Biochemist: The target is an HTH hxlR-type domain-containing protein: MNQSDICPRFEKAVELLSKRWVALIVFQLLSSPQRFSEIEAALTNLSGRVLSERLKELEAAGIVKREVFAETPVRIEYSLTDMGRSLAPVFEEISKWSTEWITLES

The starting binder is an antibody Fv: VH: EVQLQQSGPELVKPGASVKISCKASGYSFTLSNMNWVKQSHGKNLEWIGLIYLITGYTRYNQKFKGKATLTVDKSSRTAYMELLSLTSEDSAVYYCARFSILSGGLAVWGAGTTVTVSS VL: DIQMTQTTSSLSASLGDRVTISCRASQDIRGYLHWYQQKPDGTVNLLIFYASRLHSGVPSRFSGSGSGTDYSLTISNLEQEDIATYFCQQDYSSSATFGGGTKLEIK

Predicted starting complex, target first:
């Protein structure tokens, strides 16, 4: 495997992870599968339109899966794939680094 | 690495309220959720609810809505549970427990806070 | 709410035995099942997460298995320190629930 393969993959990952709300949606889903309305309620500053867009992007990226259960009424759940769950240690290292080096001035 | 220190035992009268604290030490306080669990008579564990430490979003077991209130103070790295209108049925050991984003499940538990409601 | 049932409330075994503790969910929990050990002094430790994954620092004599509604915890080569009460817990639904616990004693 050559160095050029590493750079494009890293660039794609950073682009995806830096989109607004992506980290918080992943954090919300780490604990349990959830319906759209549950994610929306937990992220109060996030509009339903933006949430829908982010969930579609995350599904397309293979991070989130959307499952439809044939119940009455129909139940739709969002959950993390194994790929999505593997982001947990990445976010933890970012949190550790940011706690040490990033200051929040008011 | 993360340790949870809970406030000491409470002896309270029926009808009163009590507020239990759970202080986190260690690195990553805000990237998870804090859970609260009631243990009655040294036996049954009942999940009370959780609070997401970044957003303050809460979920409650329906049984404890109106009984328990969960809050967090990020600056002091402390989670709180307030129990209202205490009765003898509220006498129990109450645990805080932190969800692990690295594994899953409640990986770190406090030592428990004994609440005794007596007349 | 999803009910979690541990039909065996207490279990006696000898040192070195292999014991299996069962946990059944009232509906499919998709492997969102965790096992905890509560020592006699009240200390609670996570043993197994997501049905079968061993938590860091837990001895390899502990293992978990199962899917859907049926799950089990196995302790091989039982040791004195394994005297405890064992609880299963699901967090698939928005309201987490615990099993009733299985108290393990050494005879």

How does it sit?

Structural biologist: All the structures and binding outcomes here are computed estimates, and none has been measured. Numbering runs sequentially along each chain. Binder residues carry VH or VL, and the rest are the target's.

VH covers a helical surface. VH L31 lies against F27 and S95, VH F99 and VH I101 meet L30, and VH L102 rests on P89 and E92. VH Y52 hydrogen-bonds to S31 and the backbone of Q28. VL takes a more polar patch, where VL R30 forms a salt bridge with E67, VL Y92 hydrogen-bonds to R75 and E77, and VL Y32 and VL Y50 both bond to R85.

Biochemist: With that as the template, what does VH Y52→S + VH I101→G do?

Structural biologist: It comes out behind in the prediction, with no reliable placement on the target. Serine is probably too short to copy the tyrosine's bonds and its packing on Q28, and glycine has no side chain to offer L30. Either replacement could be responsible.

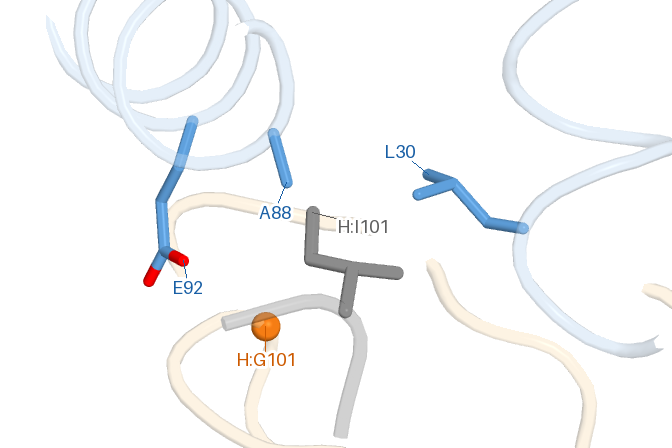
VH I101→G laid onto the template's pose near L30, A88 and E92, with the old side chain gray, the new one orange and target residues blue. These views use one predicted model apiece and draw its polar contacts as dashes; the description keeps to bonds found in a majority of the models.

Biochemist: And VH F99→N?

Structural biologist: The prediction puts it behind the template. The CDR-H3 phenylalanine packs against L30 and S31, whereas the asparagine variant has no dependable pose. A small polar amide is presumably a poor partner for the target's leucine.

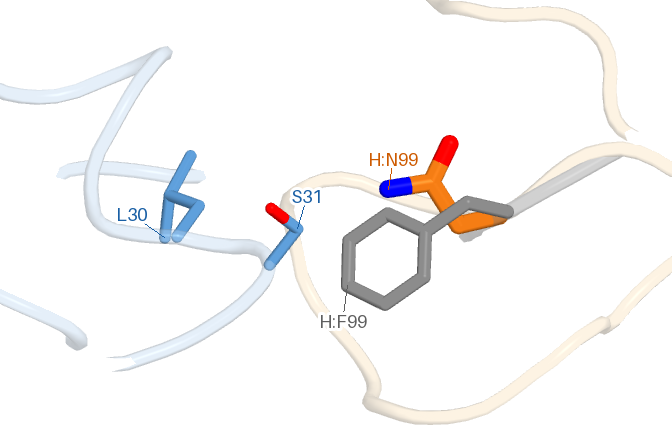
VH F99→N superimposed on the template's pose, beside L30 and S31.

Biochemist: What about VH L31→I, in CDR-H1?

Structural biologist: That falls behind too. Leucine fits against F27 and S95, but with isoleucine the binding position becomes uncertain. Both are hydrophobic and the same size, so shape may matter here, since isoleucine branches closer to the backbone.

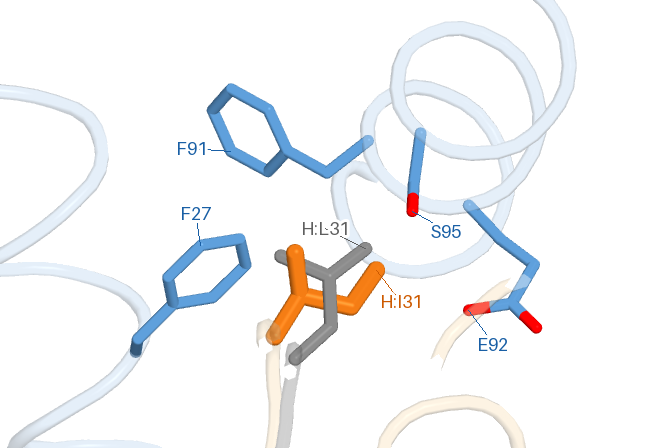
VH L31→I with target residues F27, F91, E92 and S95.

Biochemist: How does VH L31→S + VL R30→K fare?

Structural biologist: It trails in the prediction, again without a trustworthy pose. Serine gives up the hydrophobic bulk facing F27. Lysine keeps the positive charge but might not reproduce arginine's salt bridge to E67, close to the like-charged K65. This round cannot separate the two effects.

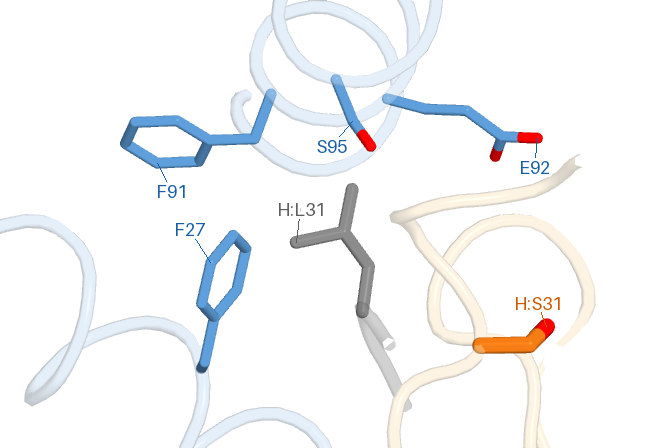
VH L31→S overlaid on the template's pose, near F27, F91, E92 and S95.

Biochemist: What happens with VH I101→R?

Structural biologist: It comes out behind. Isoleucine offers L30 a nonpolar surface, while the arginine variant cannot be placed with confidence. Although the acidic E92 is nearby, a long charged side chain seems ill suited to this spot.

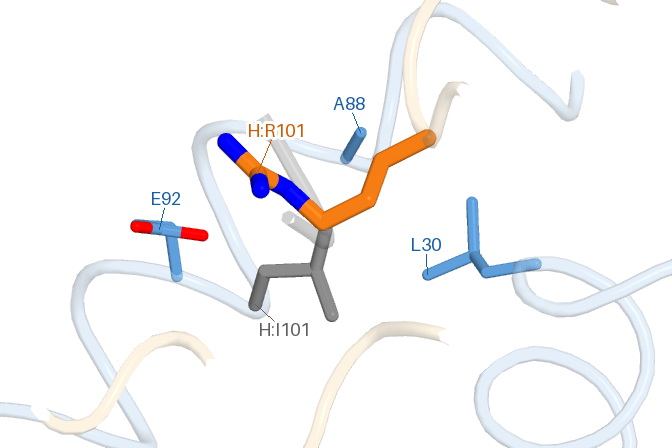
VH I101→R among target residues L30, A88 and E92.

Biochemist: And VH I101→L?

Structural biologist: Leucine comes out ahead in the prediction and becomes the template. Its packing partner is E92, where isoleucine's was L30. Meanwhile VH L102 loses contact with E92, and two hydrogen bonds disappear, VH Y52 to S31 and VL Y32 to R85. Those changes don't readily explain a gain, though leucine's shape may simply fit better.

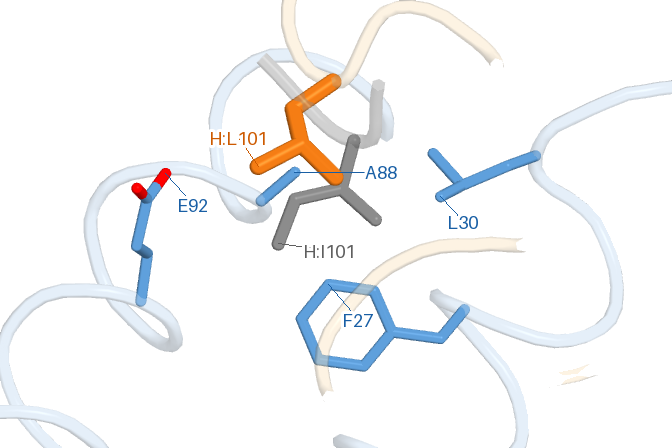
VH I101→L alongside F27, L30, A88 and E92.

Biochemist: What does VH S103→A change?

Structural biologist: It finishes level, so the template keeps serine. Both side chains only graze R85, which suggests that the hydroxyl contributes little.

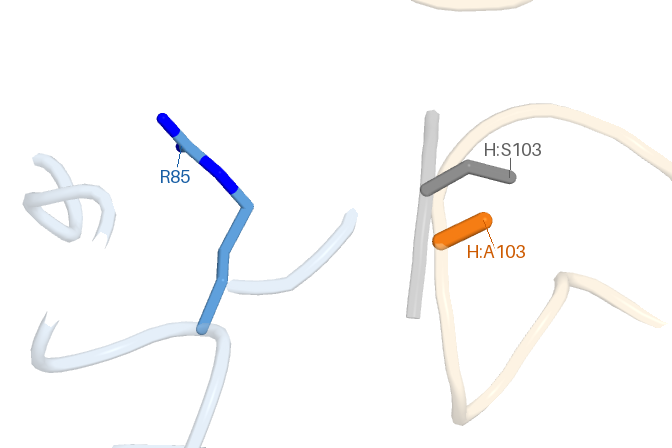
VH S103→A next to the target's R85.

Biochemist: How about its neighbour, VH L102→T?

Structural biologist: This one moves ahead in the prediction and is carried forward. Threonine packs on P89 just as leucine does, so the contacts leave the gain unexplained. A smaller, partly polar residue appears sufficient against that proline.

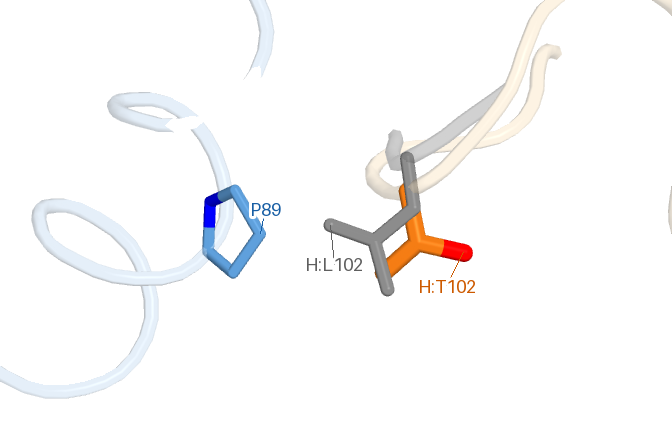
VH L102→T beside the target's P89.

Biochemist: What of VH Y57→I + VH F99→D?

Structural biologist: The pair lands far behind, and no convincing pose emerges. In the starting design the CDR-H2 tyrosine lies over A41 and A42, and the phenylalanine covers L30 and S31. Burying aspartate's charge against a leucine would probably be costly, but the lost tyrosine ring could also matter.

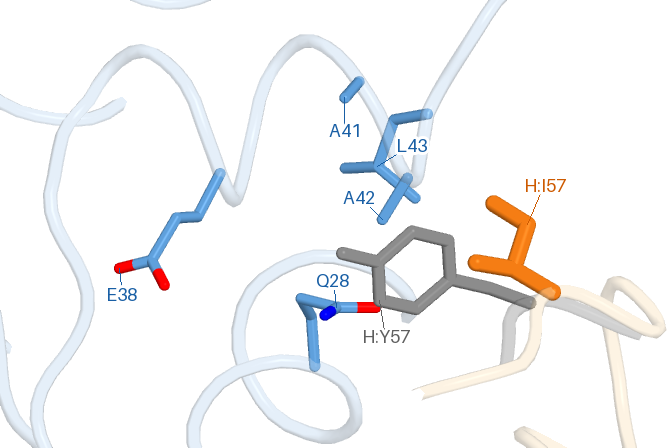
VH Y57→I laid onto the template's pose, with Q28, E38, A41, A42 and L43.

Biochemist: And VH F99→L + VL D91→T?

Structural biologist: The prediction is about even, and neither is kept. Leucine preserves the packing on L30 and S31, so an aromatic ring seems dispensable. In CDR-L3, aspartate only brushes S31, S32 and P33, while threonine hydrogen-bonds to the S31 backbone. VL Y50 trades its bond to R85 for one to the L30 backbone, and VL R53 comes near the like-charged R85. Gains and losses may cancel.

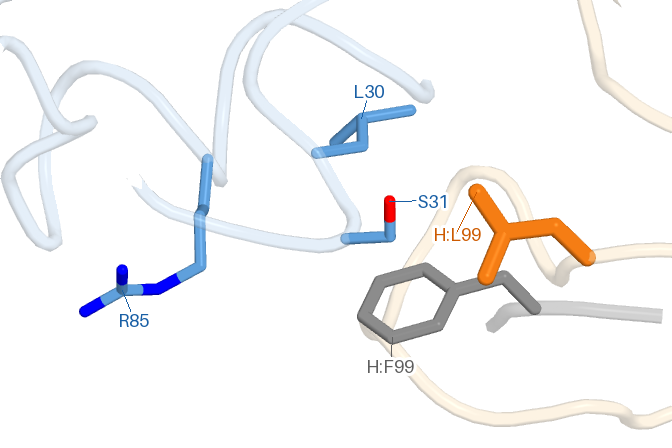
VH F99→L with target residues L30, S31 and R85.

Biochemist: What does VL Y92→E do?

Structural biologist: It drops far behind in the prediction. Tyrosine packs on P33 and hydrogen-bonds to both R75 and E77, whereas the glutamate variant has no reliable pose. Glutamate could in principle pair with R75, but it lacks the ring and would probably be repelled by E77.

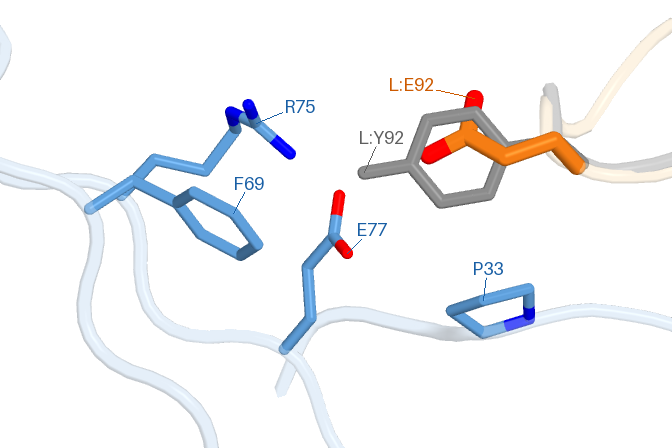
VL Y92→E superimposed on the template's pose, near P33, F69, R75 and E77.

Biochemist: How does VH L50→H + VH F99→D turn out?

Structural biologist: Far behind, with its placement unresolved. VH L50 makes only glancing contact with S31, while VH F99 packs on both L30 and S31. Both variants carrying this aspartate suffer badly, which casts suspicion on it, although it never appears alone.

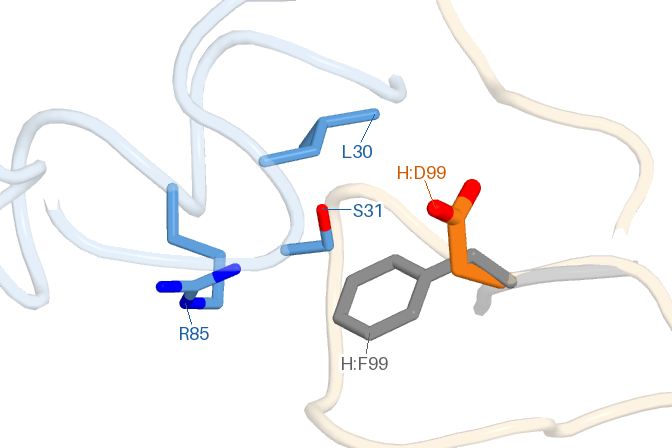
VH F99→D overlaid on the template's pose, beside L30, S31 and R85.

Biochemist: What about VH N33→I?

Structural biologist: It comes out ahead and joins the template. The CDR-H1 asparagine scarcely reaches L30 and S31, but isoleucine packs against L30, and VH Y52 regains its hydrogen bond to S31. The likely benefit is more hydrophobic cover for the target's leucine.

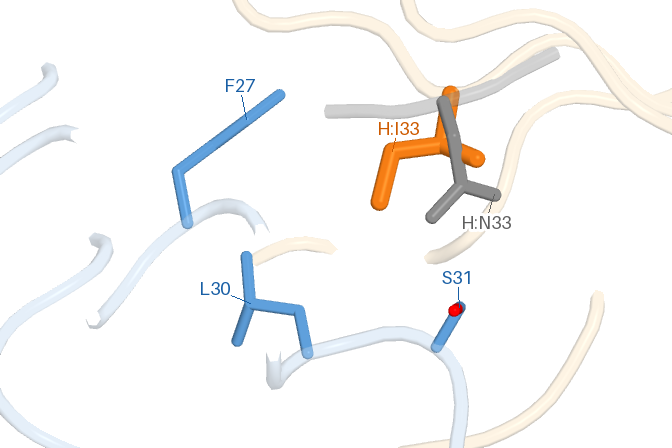
VH N33→I near F27, L30 and S31.

Biochemist: And VL D91→T alone?

Structural biologist: The prediction is essentially unchanged, so aspartate stays. Either residue just skims S31, S32 and P33, and this time threonine makes no backbone bond. VL Y50 loses its bond to R85 and VL R53 approaches that same arginine, with no evident net cost.

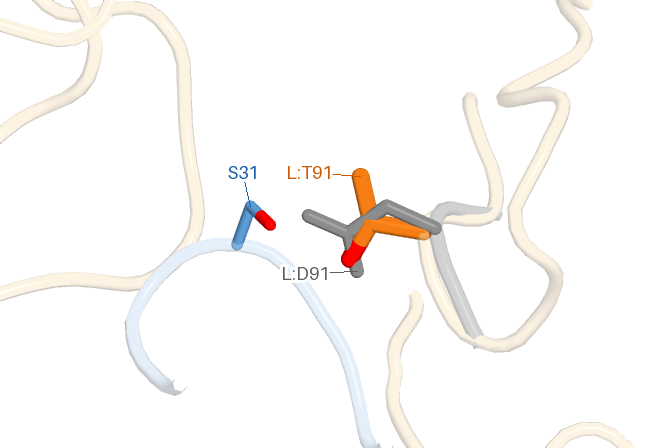
VL D91→T beside the target's S31.

Biochemist: What does VH F99→L + VL D91→T do on the present template?

Structural biologist: The pair comes out ahead in the prediction, and both are adopted. VH L99 keeps the packing on L30 and S31, VL T91 stays marginal, and VH L101 gains contact with A88. Since threonine alone is neutral, the leucine probably matters, by itself or in combination. The same pair is level before VH I33 arrives, so its benefit seems to depend on that neighbour around L30.

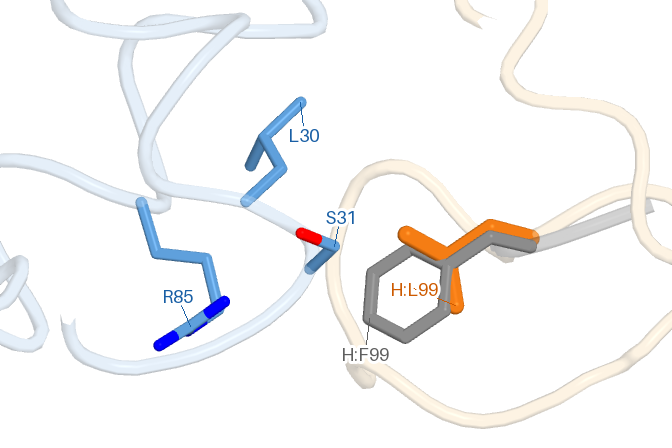
VH F99→L shown against L30, S31 and R85.

Biochemist: Which design is best overall?

Structural biologist: The one from that last round, which is far ahead of the start in the prediction and has a confidently modelled interface. It carries VH N33→I + VH F99→L + VH I101→L + VH L102→T + VL D91→T: VH: EVQLQQSGPELVKPGASVKISCKASGYSFTLSIMNWVKQSHGKNLEWIGLIYLITGYTRYNQKFKGKATLTVDKSSRTAYMELLSLTSEDSAVYYCARLSLTSGGLAVWGAGTTVTVSS VL: DIQMTQTTSSLSASLGDRVTISCRASQDIRGYLHWYQQKPDGTVNLLIFYASRLHSGVPSRFSGSGSGTDYSLTISNLEQEDIATYFCQQTYSSSATFGGGTKLEIK

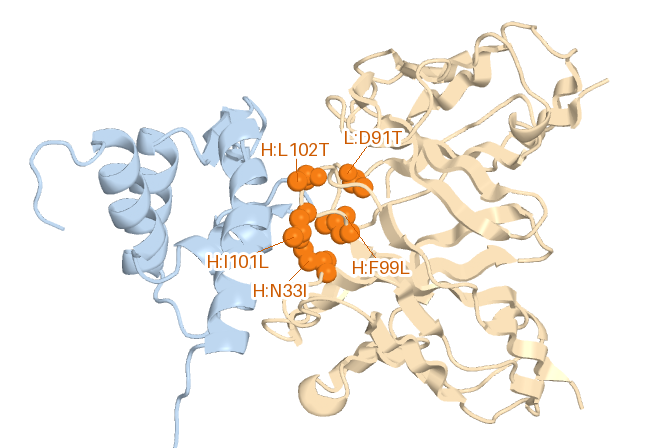
The whole final complex, with the target pale blue, the binder pale orange and side chains that differ from the start as orange spheres.

Biochemist: So what does this target want from a binder?

Structural biologist: The predictions favor aliphatic side chains on its helical surface, with VH I33 and VH L99 on L30, VH L101 against A88 and E92, and VH L31 against F27. Shape seems to count, since leucine comes out ahead of isoleucine at both VH 31 and VH 101. The smaller VH T102 suits P89.

Around that core, the modelled interface uses tyrosines that both pack and hydrogen-bond: VH Y52 at Q28 and S31, VL Y50 at R85, and VL Y92 at P33, R75 and E77. Arginines meet the target's acids, VL R30 with E67, VH R98 with E92 and VL R53 with D82, though no round isolates their value.

The predictions argue against asparagine and probably aspartate at VH 99, arginine at VH 101, and glutamate at VL 92. They favor keeping the side chains around L30 nonpolar and closely fitted.